Biochemist: The target is cold shock-like protein CspB: MSNKMTGLVKWFNADKGFGFISPVDGSKDVFVHFSAIQNDNYRTLFEGQKVTFSIESGAKGPAAANVIITD

The starting nanobody is: QVQLVESGGGLVQAGGSLRLSCAASGFTFSENVMHWYRQAPGKEREWVAAIVIRRGATHYADSVKGRFTISRDNAKNTVYLQMNSLKPEDTAVYYCNVRILLGIWEQYAYWGQGTQVTVSA

This is the structural model for those sequences.
Amino acid sequence: MSNKMTGLVKWFNADKGFGFISPVDGSKDVFVHFSAIQNDNYRTLFEGQKVTFSIESGAKGPAAANVIITD
Amino acid sequence: QVQLVESGGGLVQAGGSLRLSCAASGFTFSENVMHWYRQAPGKEREWVAAIVIRRGATHYADSVKGRFTISRDNAKNTVYLQMNSLKPEDTAVYYCNVRILLGIWEQYAYWGQGTQVTVSA
Repeated sequence: MSNKMTGLVKWFNADKGFGFISPVDGSKDVFVHFSAIQNDNYRTLFEGQKVTFSIESGAKGPAAANVIITD
Repeated sequence: QVQLVESGGGLVQAGGSLRLSCAASGFTFSENVMHWYRQAPGKEREWVAAIVIRRGATHYADSVKGRFTISRDNAKNTVYLQMNSLKPEDTAVYYCNVRILLGIWEQYAYWGQGTQVTVSA
């Protein structure tokens, strides 16, 4: 039921539109594409931001979905 | 090779303070997120705090906010956990952790050996 996770943006390349999130639960770092970010007019992340997200299957393994910046 | 070595644990009375260190080697320190976890006997490992090394951004579990401070010294490749206002509930083995990405397809988690913190009533 609960599939929401908390993580920290490890890095995000704004030019290429992707990066990785380090989950606080110690699980694998998760790929994030800018299209998964829920902000309407500002679909980017910065290194160090805290996010919530869920994991979906992707071609390159698990990928973040419904990414919301929380801090 | 990647190594994480924790130190600074010990026995302290409730209300006291300790400073833990995690000396890191074998990887590019500045590119990573360093975490502290703790594990009390019979309990699951619990996330405590993290620092995003390059920017110095810090994050804490609710149970330690306002009492613990994570920091780093880039010159020494070392992360610190300053623990103030310690409670018996903080008793645990404390581990530092980093996950290293090797390209986009491989990643490995590394843990130190842990340092025991015991807080007496």

Structural biologist: Every structure and outcome here comes from comparing computer predictions of the interface, and none is measured.

Biochemist: Numbering each chain sequentially, what does R99D in CDR3 do?

Structural biologist: Predicted binding is far weaker. The binder's Arg99 hydrogen-bonds to the backbone of target Gly26 and Ser27 and lies against Lys28 and Asp29. With aspartate, no reliable binding arrangement emerges. It probably falls short of that loop and repels Asp29. The starting design remains the baseline.

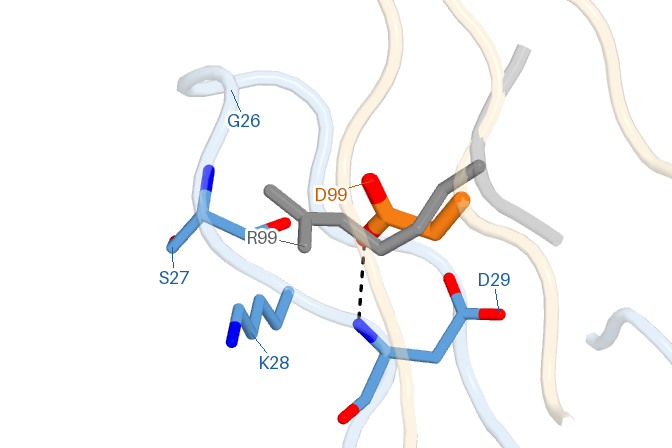
R99D near target Gly26, Ser27, Lys28 and Asp29, with the old side chain gray, the new one orange and target residues blue. Dashes in these pictures mark polar contacts in a single prediction; the discussion ignores those that don't recur across predictions.

Biochemist: What about R55V in CDR2?

Structural biologist: This candidate is predicted to bind far more tightly and becomes the baseline. Both side chains touch target Glu47, so the contacts don't explain the gain. A compact valine may cost less to hold still than a flexible arginine.

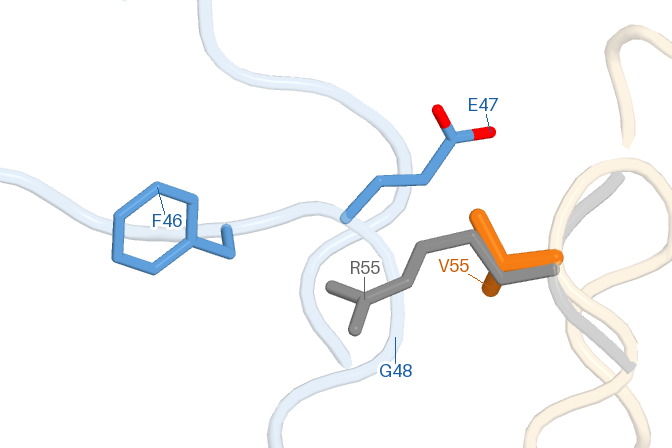
R55V beside target Phe46, Glu47 and Gly48.

Biochemist: And V33I+L101H, in CDR1 and CDR3?

Structural biologist: Predicted binding is stronger, and both mutations join the baseline. Ile33 keeps target Lys10 and trades Ser22 for the nonpolar Leu8, while binder His35 loses its hydrogen bond to Ser22. His101 leaves target Lys10, stays against Phe20 and Asp29, and adds a hydrogen bond to Asp29 that leucine's side chain cannot make. Either mutation could be responsible.

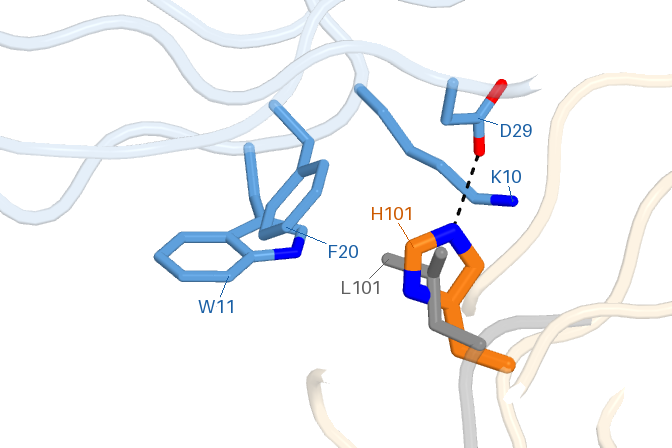
L101H among target Lys10, Trp11, Phe20 and Asp29.

Biochemist: How does I104L in CDR3 fare?

Structural biologist: Predicted binding is about the same, so Ile104 stays. Leucine keeps the contact with target Phe20 and also reaches Trp11, but touching more of this aromatic patch brings no evident benefit.

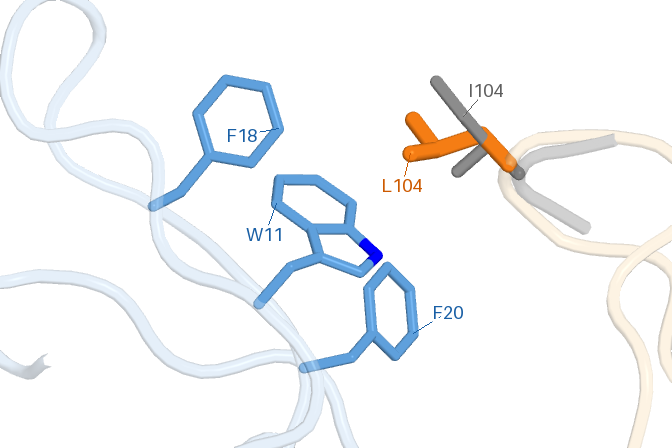
I104L with target Trp11, Phe18 and Phe20.

Biochemist: And I100V, in the same loop?

Structural biologist: There is no real change in predicted binding, and the baseline stands. Either residue only grazes target Lys10, so the lost methyl group probably does little at the interface.

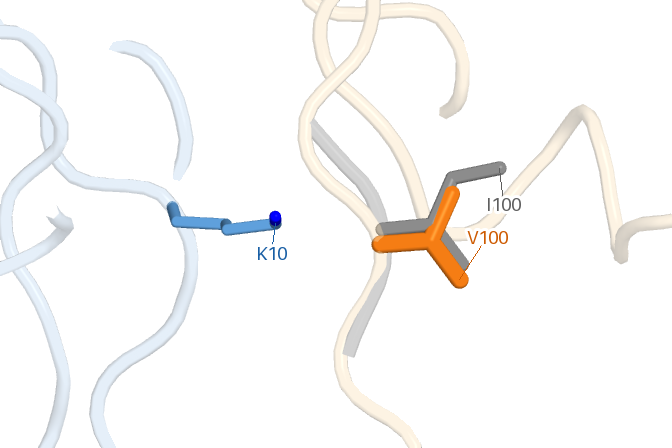
I100V near target Lys10.

Biochemist: What happens with A57I+W105F, in CDR2 and CDR3?

Structural biologist: It is predicted to bind more weakly and is dropped. Ile57 touches target Gly48 as alanine does. Phe105 meets target Phe20 and Phe31, whereas tryptophan has no steady partner. However, binder Arg99 shifts toward target Pro23, losing its hydrogen bond to Gly26 and its contacts with Lys28 and Asp29. That may outweigh the new aromatic contacts.

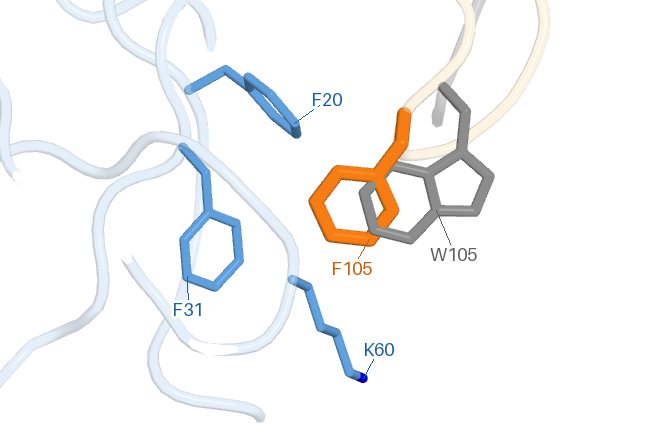
W105F with target Phe20, Phe31 and Lys60.

Biochemist: And W105F+A109N, both in CDR3?

Structural biologist: Predicted binding is weaker, so neither is kept. Position 105 has no lasting target contact with either side chain here. Asn109 gains a hydrogen bond to the backbone of target Gly26, while binder Arg99 loses its own, leaves Lys28 and bonds to Pro23 instead. Asparagine may be competing with arginine for the same loop.

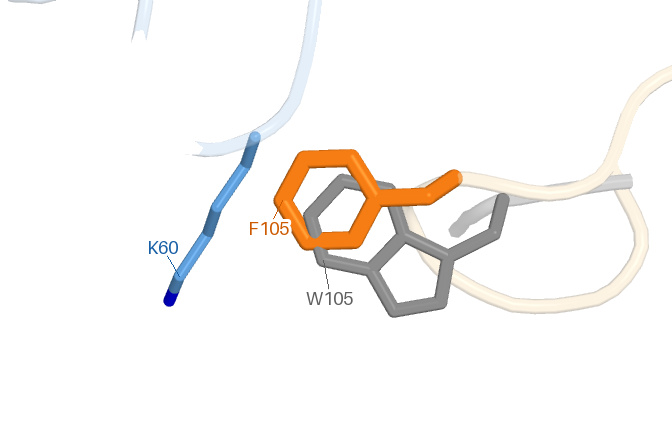
W105F near target Lys60.

Biochemist: What does the CDR3 pair I100F+Q107G do?

Structural biologist: It makes predicted binding much weaker, and the baseline holds. Gln107 rests against target Lys28 and Asp29 and bonds to the Asp29 backbone, whereas glycine merely brushes Lys28. Phe100 hardly reaches the target. Binder Arg99 also loses contact with Asp29, and His101 its hydrogen bond there. A looser hold on that loop is a plausible cause, despite hydrogen bonds regained elsewhere, but the mutations' effects can't be separated.

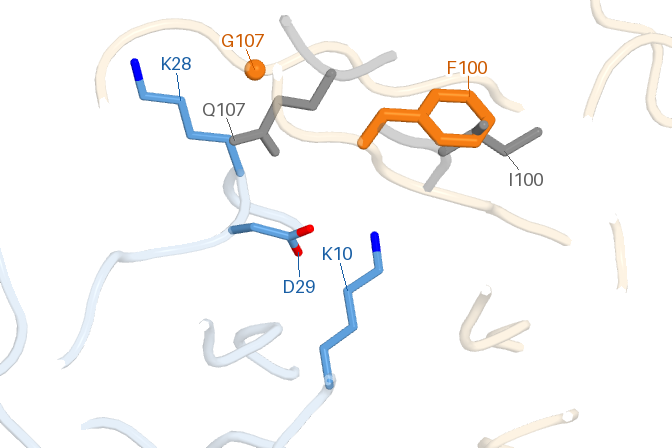
I100F+Q107G with target Lys10, Lys28 and Asp29.

Biochemist: What about G103A, also in CDR3?

Structural biologist: Predicted binding is essentially unchanged, and glycine stays. Neither residue engages the target steadily, and the loop seems to have room for the methyl group.

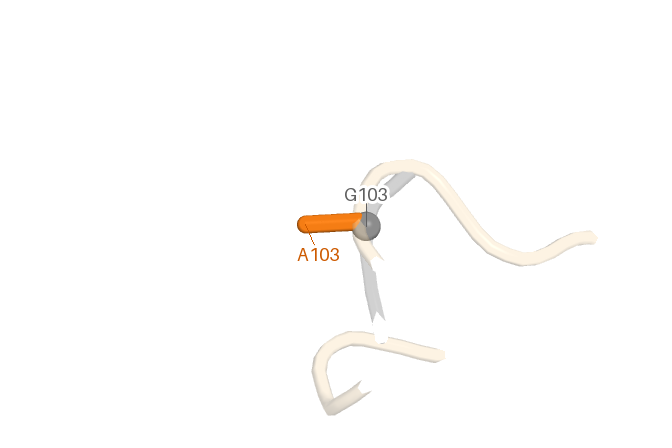
G103A, with no target residue close enough to be drawn.

Biochemist: How about V52Q+H59F in CDR2?

Structural biologist: The pair is predicted to bind far more weakly and is set aside. Gln52 keeps valine's contacts with target Glu47 and Gly48 and adds a hydrogen bond to Glu47, but binder Arg54 and Val55 no longer rest against that glutamate. Phe59 touches target Leu8, Gly48, Gln49 and Lys50, yet lacks histidine's hydrogen bond to the Gly48 backbone. The gains apparently don't cover the losses.

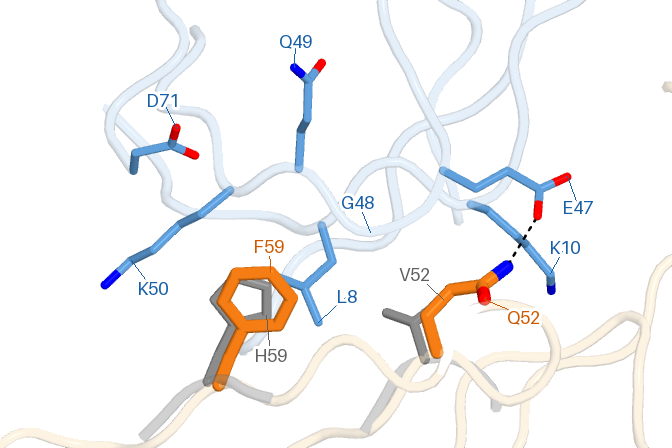
V52Q+H59F with target residues including Leu8, Glu47, Gly48, Gln49 and Lys50.

Biochemist: And I100L, back in CDR3?

Structural biologist: This candidate is predicted to bind about as tightly as the baseline and isn't adopted. Leucine, like isoleucine, only skims target Lys10, so the branching seems unimportant.

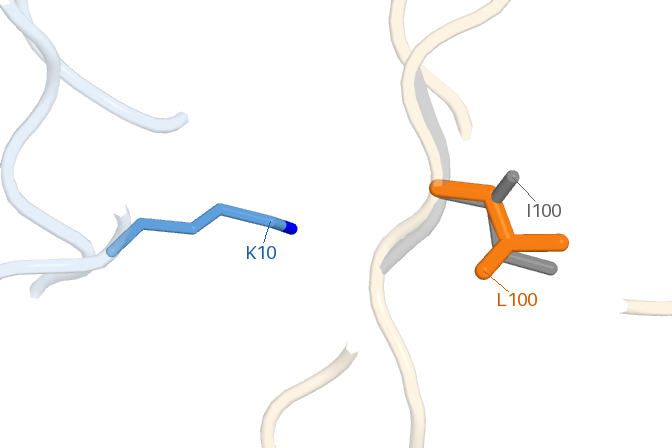
I100L near target Lys10.

Biochemist: What does H59F do alone?

Structural biologist: Predicted binding is far weaker, so histidine stays. Phenylalanine preserves the contacts with target Leu8 and Lys50, but has no ring nitrogen to bond to the Gly48 backbone. Binder Val55 and Ala57 also lose touch with target Glu47 and Gly48, respectively. That suggests the hydrogen bond seats CDR2, and this mutation could account for the V52Q+H59F result by itself.

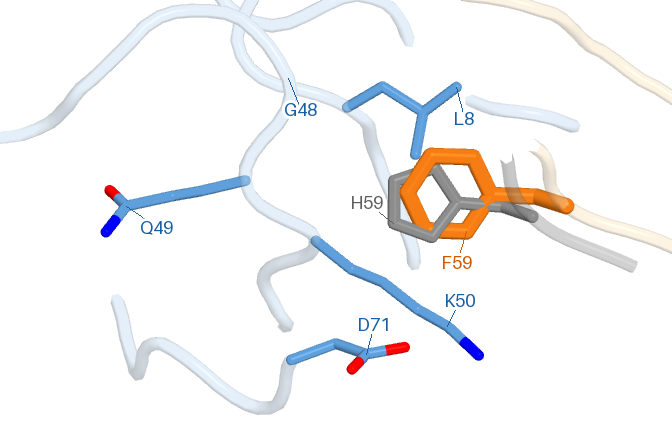
H59F among target Leu8, Gly48, Gln49, Lys50 and Asp71.

Biochemist: What about V52H+V55K in that loop?

Structural biologist: It is predicted to bind more weakly, and both valines remain. His52 keeps target Glu47 and Gly48 and adds a hydrogen bond to the Lys10 backbone. Lys55 touches Glu47 as valine does, with no salt bridge, and binder Trp105 reaches target Lys60. These contacts don't explain the decline, though burying more polar side chains may carry a cost.

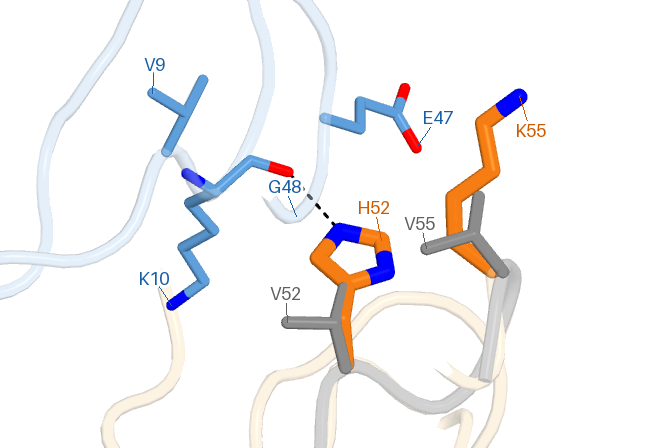
V52H+V55K with target Val9, Lys10, Glu47 and Gly48.

Biochemist: And I33F+R99M, in CDR1 and CDR3?

Structural biologist: Predicted binding is much weaker, and neither mutation is retained. Met99 still lies along target Lys28 and Asp29 but cannot replace arginine's hydrogen bonds to Gly26 and Ser27. The bulkier Phe33 spreads from target Leu8 and Lys10 onto Val9 and Glu47, while binder Val55 and Ala57 lose their contacts. Lost bonds, crowding of CDR2 or both could be at work.

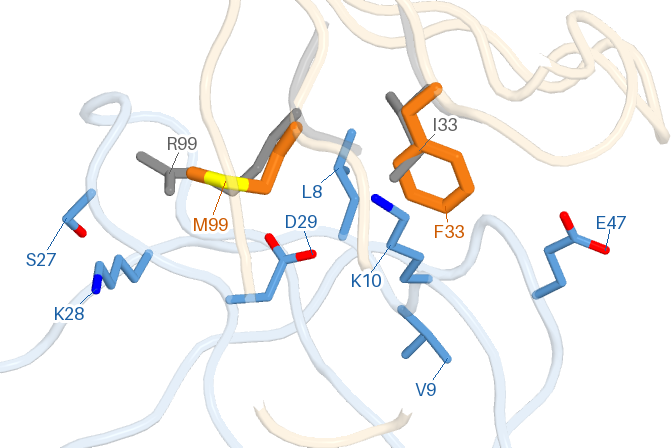
I33F+R99M with target residues including Leu8, Lys10, Lys28, Asp29 and Glu47.

Biochemist: How does W105F fare by itself?

Structural biologist: Predicted binding stays about level, so tryptophan remains. Phenylalanine picks up target Phe20 to no clear advantage. The earlier declines therefore probably involve A57I and A109N, alone or in combination with this mutation.

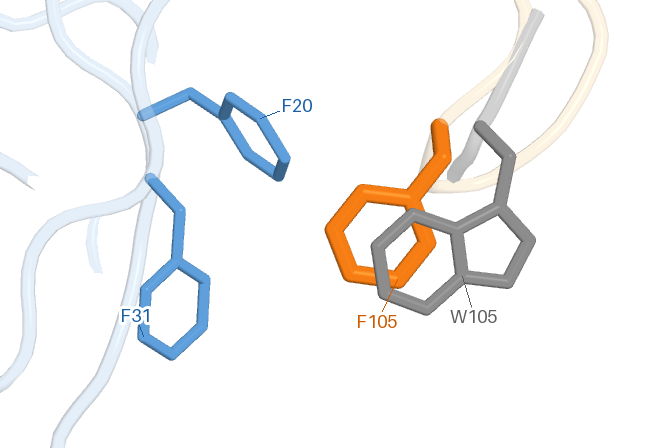
W105F beside target Phe20 and Phe31.

Biochemist: What happens with V52P in CDR2?

Structural biologist: The candidate is predicted to bind far more weakly and is discarded. Proline keeps target Gly48 but loses Glu47, and binder Ala57 comes away from Gly48. Its ring restricts the backbone and removes an amide hydrogen, which may distort the loop.

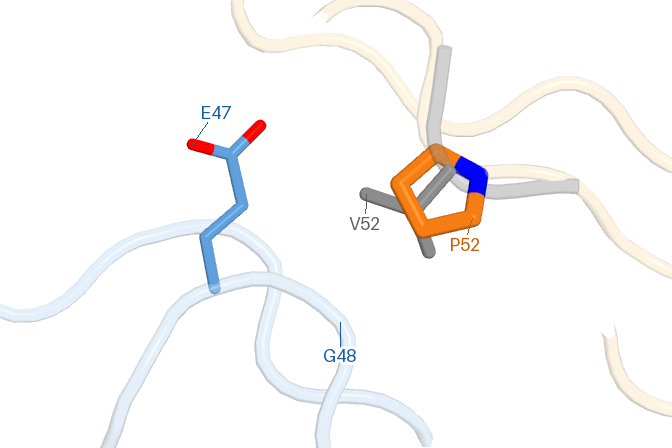
V52P beside target Glu47 and Gly48.

Biochemist: And R99S in CDR3?

Structural biologist: Predicted binding is far weaker, so arginine stays. Serine retains the hydrogen bond from its own backbone to target Lys10 but loses every contact from Gly26 through Asp29. Binder Asn32, His35 and Tyr37 regain contacts without making up the difference. Since serine is neutral, repulsion is unlikely to be the whole story for R99D. Arginine's reach and hydrogen-bond donors both appear to matter.

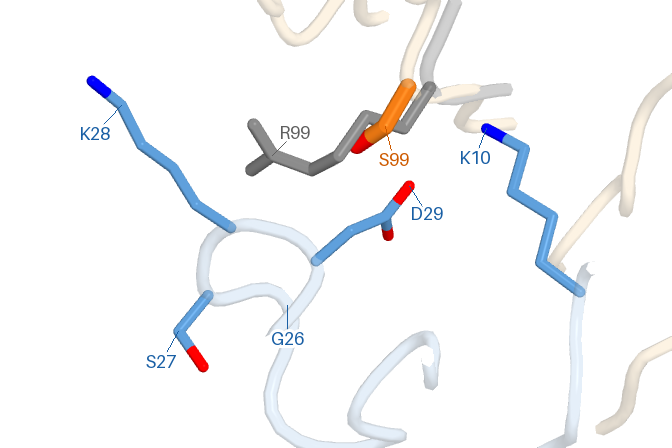
R99S with target Lys10, Gly26, Ser27, Lys28 and Asp29.

Biochemist: What about combining I100L+I104L?

Structural biologist: Predicted binding is much the same, as with each alone, and the baseline stands. Leu100 has no persistent target contact, while Leu104 again touches target Trp11 as well as Phe20.

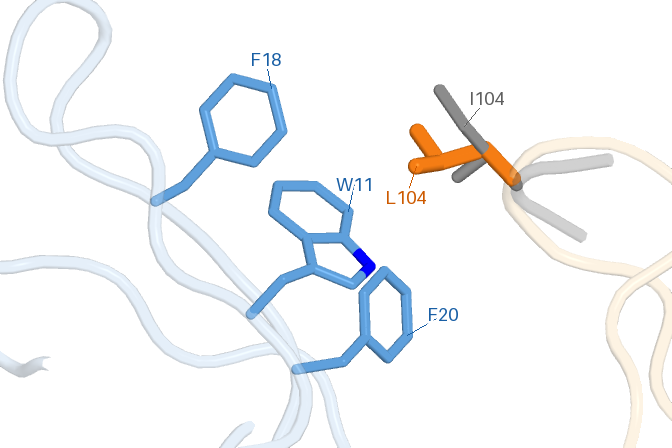
I104L near target Trp11, Phe18 and Phe20.

Biochemist: Which design comes out best overall?

Structural biologist: The one carrying V33I+R55V+L101H, which is predicted to bind far more tightly than the start, with a confidently modelled interface: QVQLVESGGGLVQAGGSLRLSCAASGFTFSENIMHWYRQAPGKEREWVAAIVIRVGATHYADSVKGRFTISRDNAKNTVYLQMNSLKPEDTAVYYCNVRIHLGIWEQYAYWGQGTQVTVSA

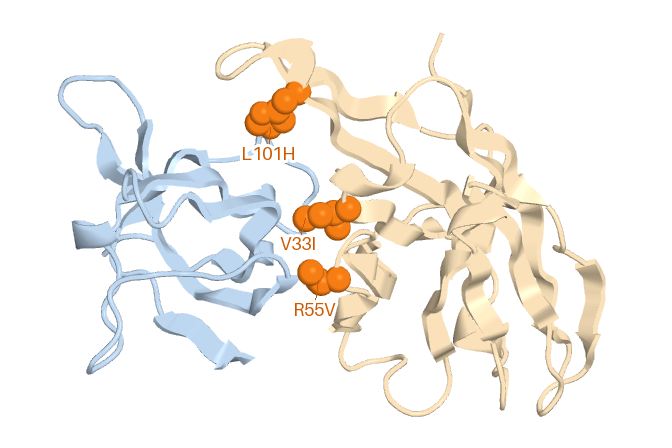
The whole final complex, with the target pale blue, the binder pale orange and side chains that differ from the start as orange spheres.

Biochemist: So what does this target want from a binder?

Structural biologist: The predictions favor side chains that hydrogen-bond to its exposed backbone: the long Arg99 for target Gly26 and Ser27, and the polar ring of His59 for target Gly48. Binder Gln107 and His101 bond to target Asp29, and the aliphatic Ile33 covers target Leu8 and Lys10, though evidence for these comes only from paired mutations.

Around target Glu47, the predictions favor compact valines at binder positions 52 and 55, beside the salt bridge from Arg54. That arginine is never varied, nor are framework Tyr37 and Trp47, which meet the target's loop at Val24.

Conservative changes at binder positions 100, 103, 104 and 105 make little predicted difference. The things to avoid are short or acidic residues at 99, phenylalanine at 59, proline at 52 and arginine at 55, along with new contacts that come at the expense of existing hydrogen bonds to the target's backbone.